Biochemist: This site on the target, an acetyltransferase from Geodermatophilaceae, poses a mixed chemical problem. Its strands offer a greasy patch, Val22, Val23 and Leu25, but histidines 29, 31 and 39 sit nearby, Arg11 and Arg13 bring positive charge, and Glu32, Glu41 and Asp43 bring negative charge. A binder has to bury the one without stranding the others. Our binder is a nanobody, numbered sequentially along its chain.
The target sequence: MEITVVDVPERGRFEIRDGERVVGLASYHVHEGVMTLPHTEIDPTMGGRGLGTQLVATVLTAARERGLHVLPYCSFIRKYLVDHPEQLDLVADADRPTFGLAPAHS
The starting nanobody: QVQLQESGGGLVQPGGSLRLSCAASGSVSSISEMGWYRQPPGKQREWVATITKDGNLIYADSVKGRFAISRDNAKNTVYLQMNDLKPEDTAVYYCNALLGLDDSWGQGTQVTVSS

Here is the predicted structure of the unmutated complex.
């Protein structure tokens, strides 16, 4: 198994691949400093191998490196953010209530 | 897998309105998101709006407040209501559907905003 995560901006998605085979994706749209994340999918035959976590981690790292805030419409990504609260600064304070995420400092 | 047919394009004056339709057929129950893109003359294709299976409505900033995406599940059809049209909205509009790990595109419908 040769797992890589590749940004495919011409298709508006990150792909997670096993060799040349696409086995998952995270769709995105980038506009004015924001990466909107509507959907994440892993091939059901590849489940239970941490591929979704690896894909999301890479996507969020890319958003941070590009200076983007994220809008996590995808529930898979919201669950990842709940489990990794150190990444919550990627979601602007004003947007966190929309997605049910913990407020910034209280 | 999924076939997409756009309609509703045409010529309209600035400030006018058009409603685009995208009828989906085939394996439509597995579509996770549908959206509209446009390609202005001499420019690259750009994203306009997305509707997810869960009903989230997401817009590019350039059309927010003027365009509205919606869905009729009984007809497997997604609409783009375009209001307050400007010459900058002139483009070929394409419908897109994401099905599993693949996407499908329609052939496009021309929208021209000119006085």

Structural biologist: Both the complexes and the rankings here are computed: a model generates each interface and a score predicts its binding, with nothing measured. In the starting model, CDR3 covers the greasy patch, CDR2 reaches Tyr73 and Pro38, and CDR1 meets Ser27 and His39.

Biochemist: The first mutant has two mutations, glutamine in place of Thr50 in CDR2 and threonine in place of Leu101 in CDR3. How does it fare?

Structural biologist: It is far inferior by the score, so the start remains the current lead. Thr50 hydrogen-bonds to the target's His29. Leu101 lies against Val22, Val23, Gly24, Leu25 and Glu41, and its backbone bonds to Arg13. The mutant gives no reliable binding arrangement, so its new contacts can't be read. Threonine is smaller and more polar than leucine, which probably suits the greasy patch less, but the two mutations aren't separated.

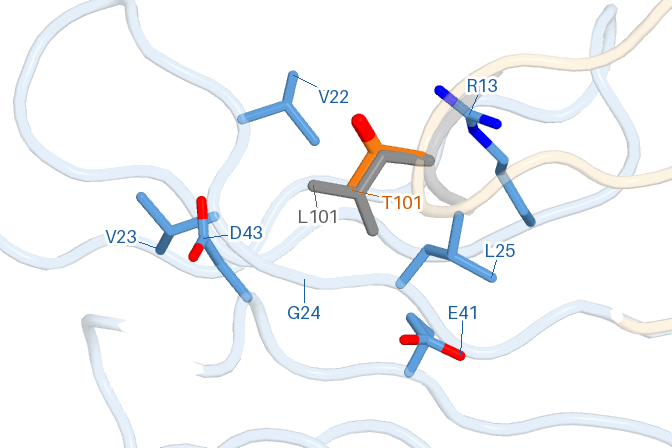
Threonine in place of the binder's Leu101, with the target's Val22, Val23, Leu25 and neighbouring residues; the old side chain is gray, the new one orange and the target blue. The close-ups each come from a single predicted structure, whose polar contacts are dashed; the text counts only contacts that most of the models share.

Biochemist: Next, a single mutation in CDR2: glycine in place of Asn56.

Structural biologist: By the score, this mutant is much inferior to the current lead, which stays. Asn56 rests against the target's Tyr73, and glycine keeps no lasting contact there. The likely reason is simple: glycine has no side chain to offer the tyrosine. The backbone hydrogen bond from the binder's Asp61 to His31 also disappears.

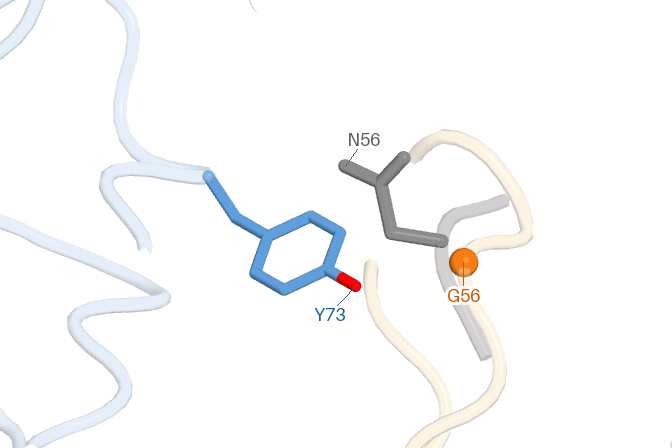
Glycine in place of the binder's Asn56, beside the target's Tyr73.

Biochemist: What about tyrosine in place of Ile58, together with valine in place of Leu101?

Structural biologist: Far inferior by the score, and the lead is unchanged. Ile58, in CDR2, touches the target's Thr36, Pro38 and Tyr73, while Leu101 covers the greasy patch. The model finds no dependable placement for the pair. Valine stays nonpolar but is smaller than leucine, so it may fill the patch less well; tyrosine's share of the loss is unknown.

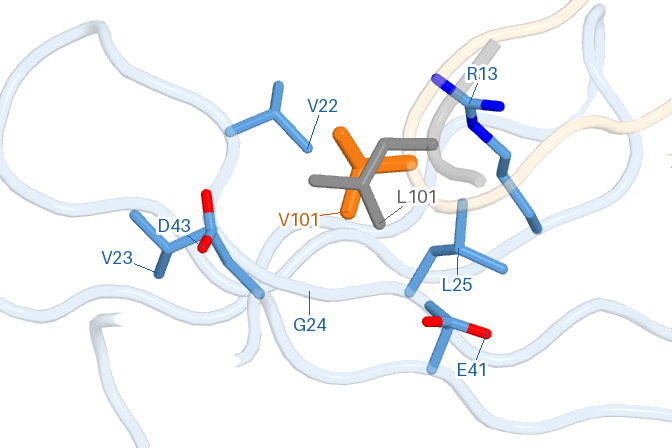
Valine in place of the binder's Leu101, with the target's Val22, Val23, Leu25 and nearby residues.

Biochemist: Then valine in place of Asn56, with asparagine in place of Leu101.

Structural biologist: This mutant, too, is inferior by a wide margin in the score, and isn't carried forward. It puts a nonpolar side chain near Tyr73 and a polar one at the greasy patch. Asparagine's polarity is a plausible handicap among the target's valines, but the predicted pose is too uncertain to show what either residue does.

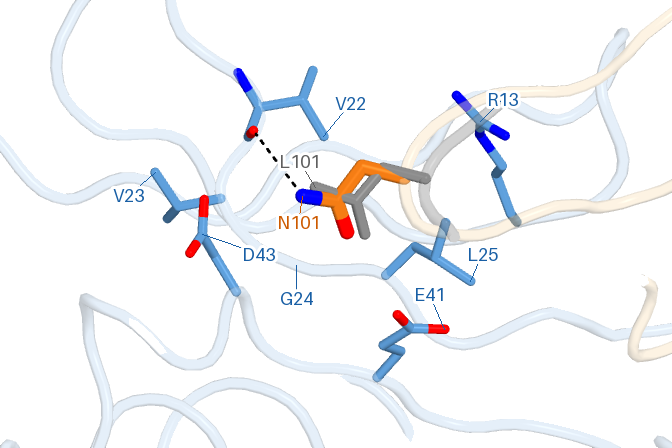
Asparagine in place of the binder's Leu101, with the target's Val22, Val23, Leu25 and nearby residues.

Biochemist: And arginine in place of Ile58, paired with glycine in place of Leu101?

Structural biologist: The score puts it far below the current lead, which we keep. Glycine removes the whole side chain that covered Val22, Val23 and Leu25, and arginine brings charge to a spot where isoleucine met Pro38 and Tyr73. Either could hurt, and without a trustworthy pose the blame can't be divided.

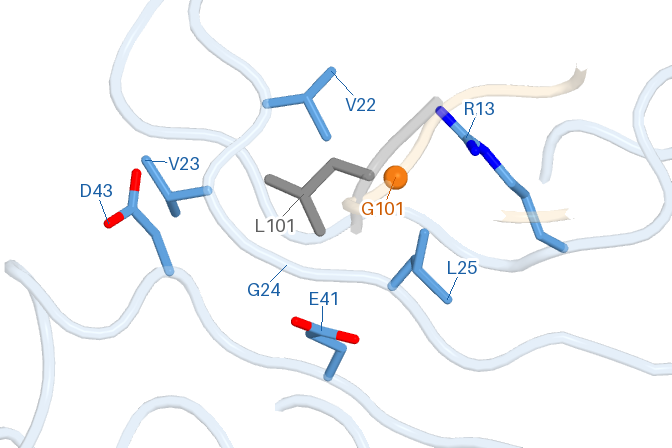
Glycine in place of the binder's Leu101, the variant laid onto the earlier design's pose, with the target's Val22, Val23, Leu25 and nearby residues.

Biochemist: Let's move to CDR1: proline in place of Glu33, plus asparagine in place of Asp102 in CDR3.

Structural biologist: Much inferior by the score; the lead holds. Glu33 hydrogen-bonds to the target's Ser27 and lies against Pro38, whereas Asp102 only grazes Arg11 and Arg13. Proline's side chain can't make the hydrogen bond that glutamate made, which may matter. Again no firm pose emerges, and the two mutations remain entangled.

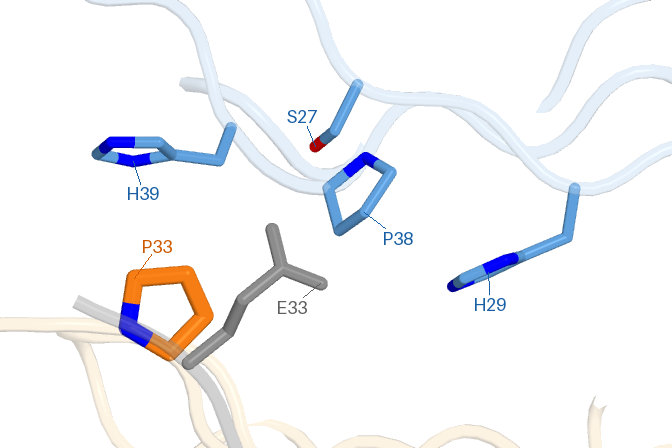
Proline in place of the binder's Glu33, near the target's Ser27, His29, Pro38 and His39.

Biochemist: Suppose Leu101 becomes arginine, again with asparagine in place of Asp102.

Structural biologist: That mutant is also far inferior by the score, although its contacts look rich. Arg101 forms a salt bridge with the target's Asp43, bonds to the backbone of Val22 and keeps its own backbone bond to Arg13. Asn102 still makes only slight contact with the two arginines. Meanwhile Leu98 shifts from Leu25 to His39, and Asp61 loses its bond to His31. Placing a charge against the valines may cost more than the salt bridge returns. The lead doesn't change.

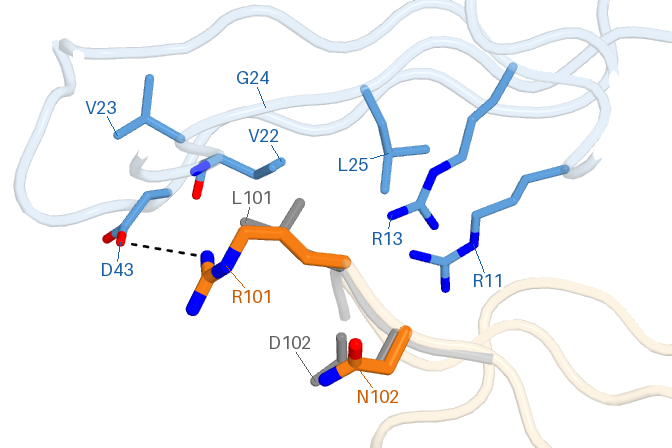
Arginine in place of the binder's Leu101 and asparagine in place of Asp102, with the target's Arg11, Arg13, Val22, Val23 and Asp43.

Biochemist: Now serine in place of Lys53 in CDR2, and glutamate in place of Asp102.

Structural biologist: This one is superior by the score and becomes the current lead. The contacts don't explain why. Neither Ser53 nor Glu102 holds a lasting contact with the target, and the model even loses Glu33's contact with Pro38 and Asp61's backbone bond to His31. The gain belongs to the pair, since neither mutation is tried alone.

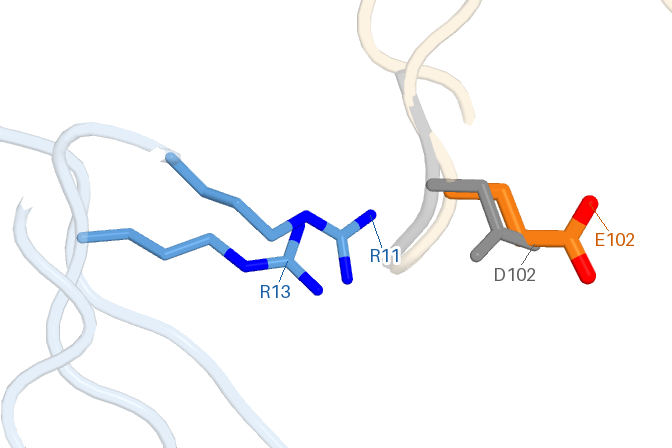
Glutamate in place of the binder's Asp102, near the target's Arg11 and Arg13.

Biochemist: On that new lead, try valine in place of Leu98 in CDR3.

Structural biologist: It is far inferior by the score, so the lead with Ser53 and Glu102 stays. Leu98 sits against the target's Leu25, and Val98 has no steady contact. Valine is just as greasy but shorter, so a lack of reach is the likely fault. As a single mutation, this result does belong to position 98.

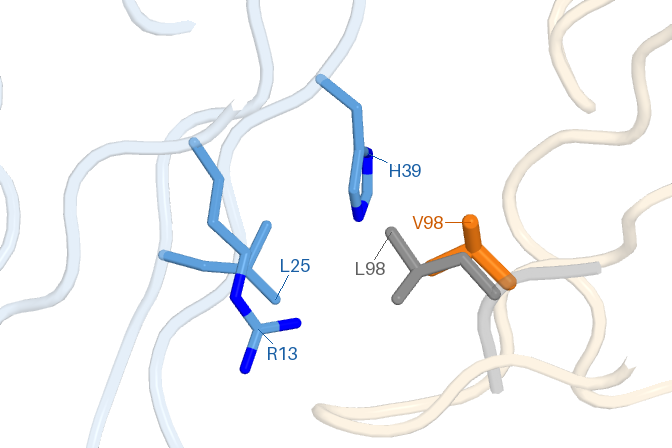
Valine in place of the binder's Leu98, near the target's Arg13, Leu25 and His39.

Biochemist: Aspartate in place of Glu33, with threonine in place of Asp103?

Structural biologist: Inferior by the score, clearly though not drastically, and not kept. Asp33 gives up the hydrogen bond to Ser27 and touches His39 instead. Asp103, in CDR3, forms a salt bridge with the target's Arg11; uncharged threonine can't, and only brushes Arg13. Ser32 also loses its contacts with His39. Losing the charge pair is a reasonable suspect, but aspartate's shorter side chain may contribute.

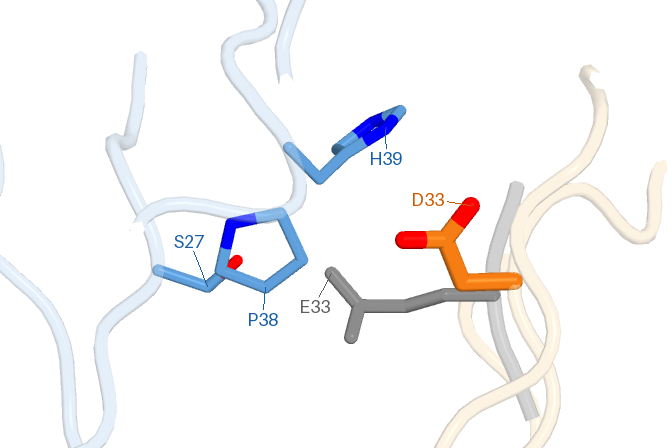
Aspartate in place of the binder's Glu33, near the target's Ser27, Pro38 and His39.

Biochemist: Back to CDR2, with glutamate in place of Asp54.

Structural biologist: The mutant is superior by the score and is the new lead. Asp54 has no lasting contact with the target, while Glu54 hydrogen-bonds to both the side chain and the backbone of Ser75. The charge is the same but the side chain is longer, so extra reach probably accounts for the gain.

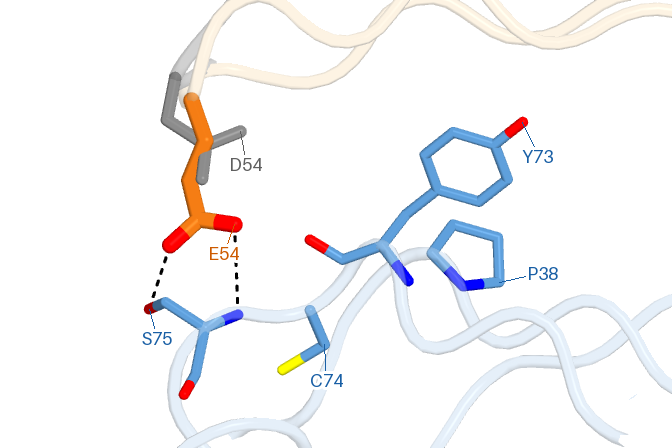
Glutamate in place of the binder's Asp54, near the target's Pro38, Tyr73, Cys74 and Ser75.

Biochemist: Does Asn56 tolerate proline?

Structural biologist: By the score it's far inferior, and we keep the lead with Glu54. In that lead, Asn56 both touches Tyr73 and hydrogen-bonds to its backbone. Pro56 keeps the touch but loses the bond, as its nonpolar side chain must. That loss probably matters, though Leu101's backbone bond to Arg13 and Tyr37's contact with His29 vanish as well.

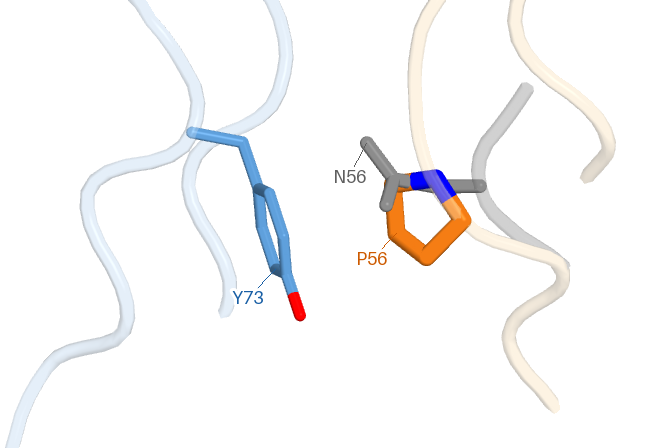
Proline in place of the binder's Asn56, the old binder laid onto the new pose, beside the target's Tyr73.

Biochemist: Next, glycine in place of Ser32 in CDR1, along with glutamate in place of Asp103.

Structural biologist: Superior by the score, and it takes over as the current lead. Gly32 gives up serine's hydrogen bond to His39 and keeps only a light touch, while Glu33 now lies against that histidine. Glu103 preserves the salt bridge with Arg11, as expected when one acid replaces another. Leu101's backbone bond to Arg13 is lost. This mutant alone doesn't say which mutation helps.

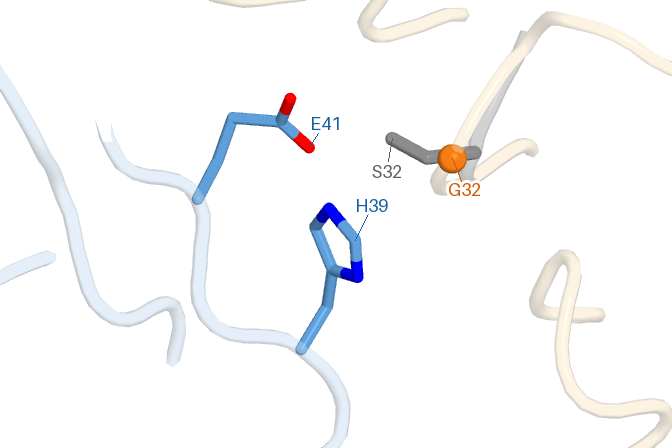
Glycine in place of the binder's Ser32, near the target's His39 and Glu41.

Biochemist: Would glutamine in place of Leu98 work on this lead?

Structural biologist: It proves far inferior by the score, leaving the lead as it was. Leu98 covers Leu25; Gln98 makes only faint contact with Leu25, Arg13 and His39. A polar side chain is probably a poor partner for that leucine. Contacts farther away weaken too: Glu54 no longer touches Ser75, and Asn56 loses its bond to Tyr73.

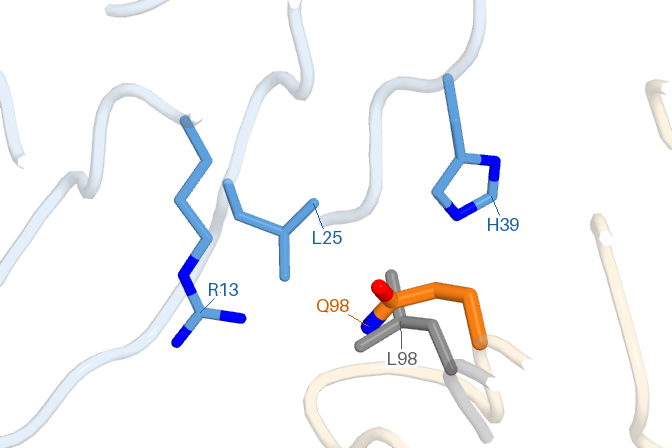
Glutamine in place of the binder's Leu98, near the target's Arg13, Leu25 and His39.

Biochemist: And leucine in place of Glu103?

Structural biologist: Inferior by the score, by a plain margin, so Glu103 stays. Leucine has no charge, so the salt bridge with Arg11 goes and only marginal contact remains. Leu101 regains its backbone bond to Arg13, but Asp61 loses its contacts with His31. The missing charge is the likeliest cause.

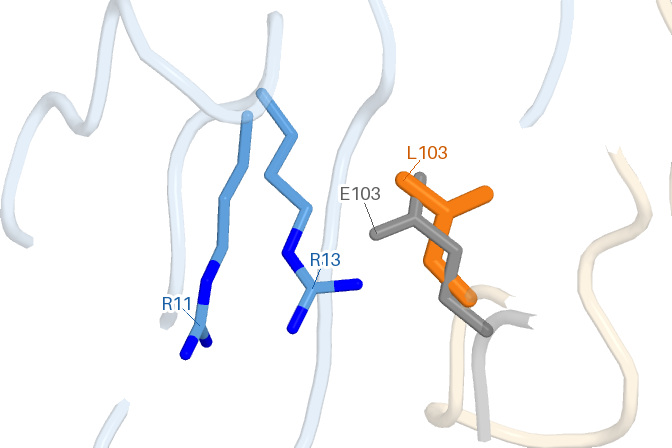
Leucine in place of the binder's Glu103, near the target's Arg11 and Arg13.

Biochemist: Isoleucine in place of Gly32, with methionine in place of Glu103?

Structural biologist: Far inferior by the score; the lead survives. Methionine, like leucine, can't pair with Arg11's charge, and isoleucine adds bulk beside His39. The model doesn't commit to a pose, so how much each mutation costs stays open.

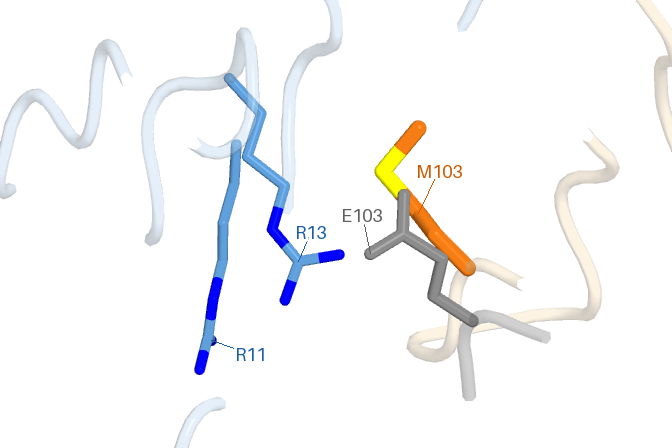
Methionine in place of the binder's Glu103, near the target's Arg11 and Arg13.

Biochemist: Then threonine in place of Glu33, and isoleucine in place of Leu101.

Structural biologist: It is inferior by the score, though not among the worst, and is set aside. Thr33 swaps the bond to Ser27 for one to His39. Ile101 still covers most of the greasy patch and adds contacts with Ile42 and Asp43. Elsewhere, Glu54 loses everything it had with Ser75, which may explain part of the drop, but the pair can't be untangled.

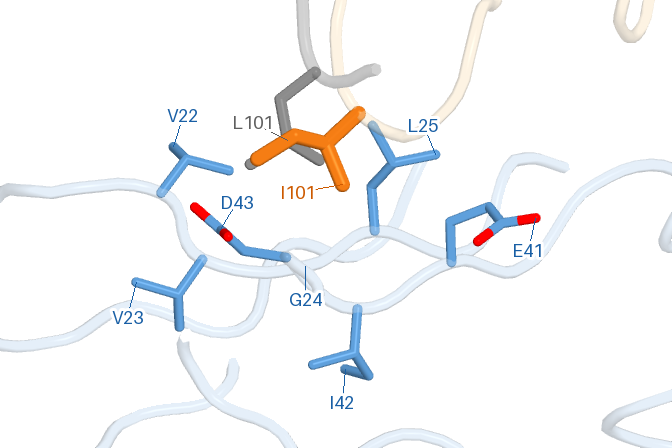
Isoleucine in place of the binder's Leu101, with the target's Val22, Val23, Leu25, Ile42 and nearby residues.

Biochemist: Last, serine in place of Gly32, restoring the original residue.

Structural biologist: The score ranks it inferior, so glycine remains. Ser32 hydrogen-bonds to His39 and Glu41, more than glycine manages, yet Glu33 loses its contact with His39. The contact list doesn't really explain the result. It does show that, with Glu103 present, the predictions prefer glycine at 32.

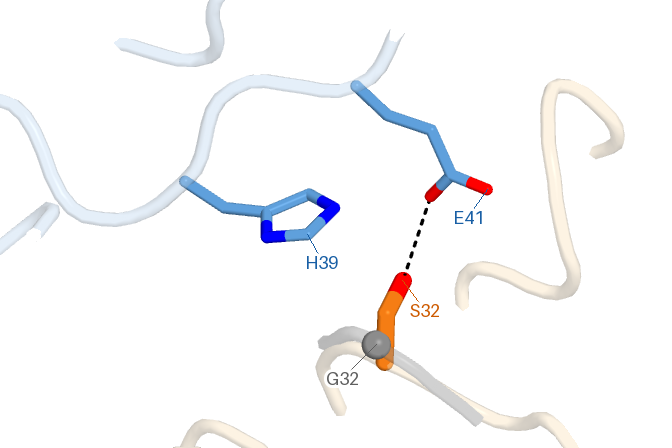
Serine in place of the binder's Gly32, near the target's His39 and Glu41.

Biochemist: So which design finishes best?

Structural biologist: The one with Gly32, Ser53, Glu54, Glu102 and Glu103, which is far superior to the start by the score.
The final nanobody: QVQLQESGGGLVQPGGSLRLSCAASGSVSSIGEMGWYRQPPGKQREWVATITSEGNLIYADSVKGRFAISRDNAKNTVYLQMNDLKPEDTAVYYCNALLGLEESWGQGTQVTVSS

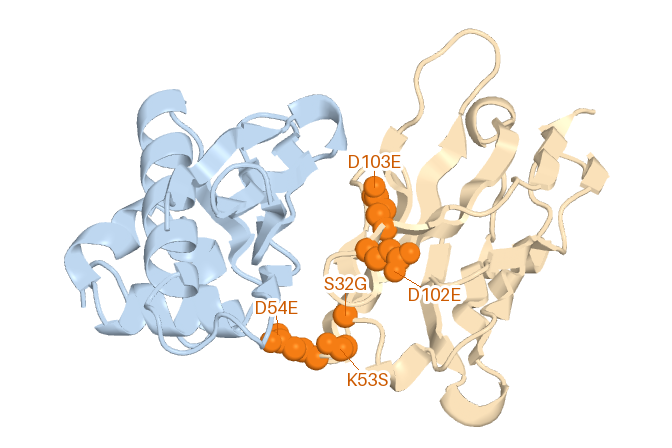
The whole final complex, with the target pale blue, the binder pale orange and the side chains that differ from the start shown as orange spheres.

Biochemist: What does this target want from a binder?

Structural biologist: The predictions favor leucine at 98, against the target's Leu25: shorter valine and polar glutamine each fail alone. They also favor leucine at 101, over Val22, Val23 and Leu25, though every replacement there came with a second mutation. Asparagine suits 56, where it can both touch Tyr73 and bond to its backbone; avoid glycine or proline.

Around that core, place acids with the right reach. Glutamate at 54 can bond to Ser75, and an acid at 103 can pair with Arg11, where leucine alone does worse. Glutamate at 33 looks worth keeping for Ser27, but its replacements were all tested in pairs. Glycine is preferred at 32. Isoleucine at 58 and threonine at 50 are sensible to retain, without a clean test of either. Serine at 53 and glutamate at 102 help as a pair, for reasons the contacts don't show.

Above all, don't just count contacts: arginine at 101 and serine at 32 both gain bonds, yet their mutants are predicted to be worse.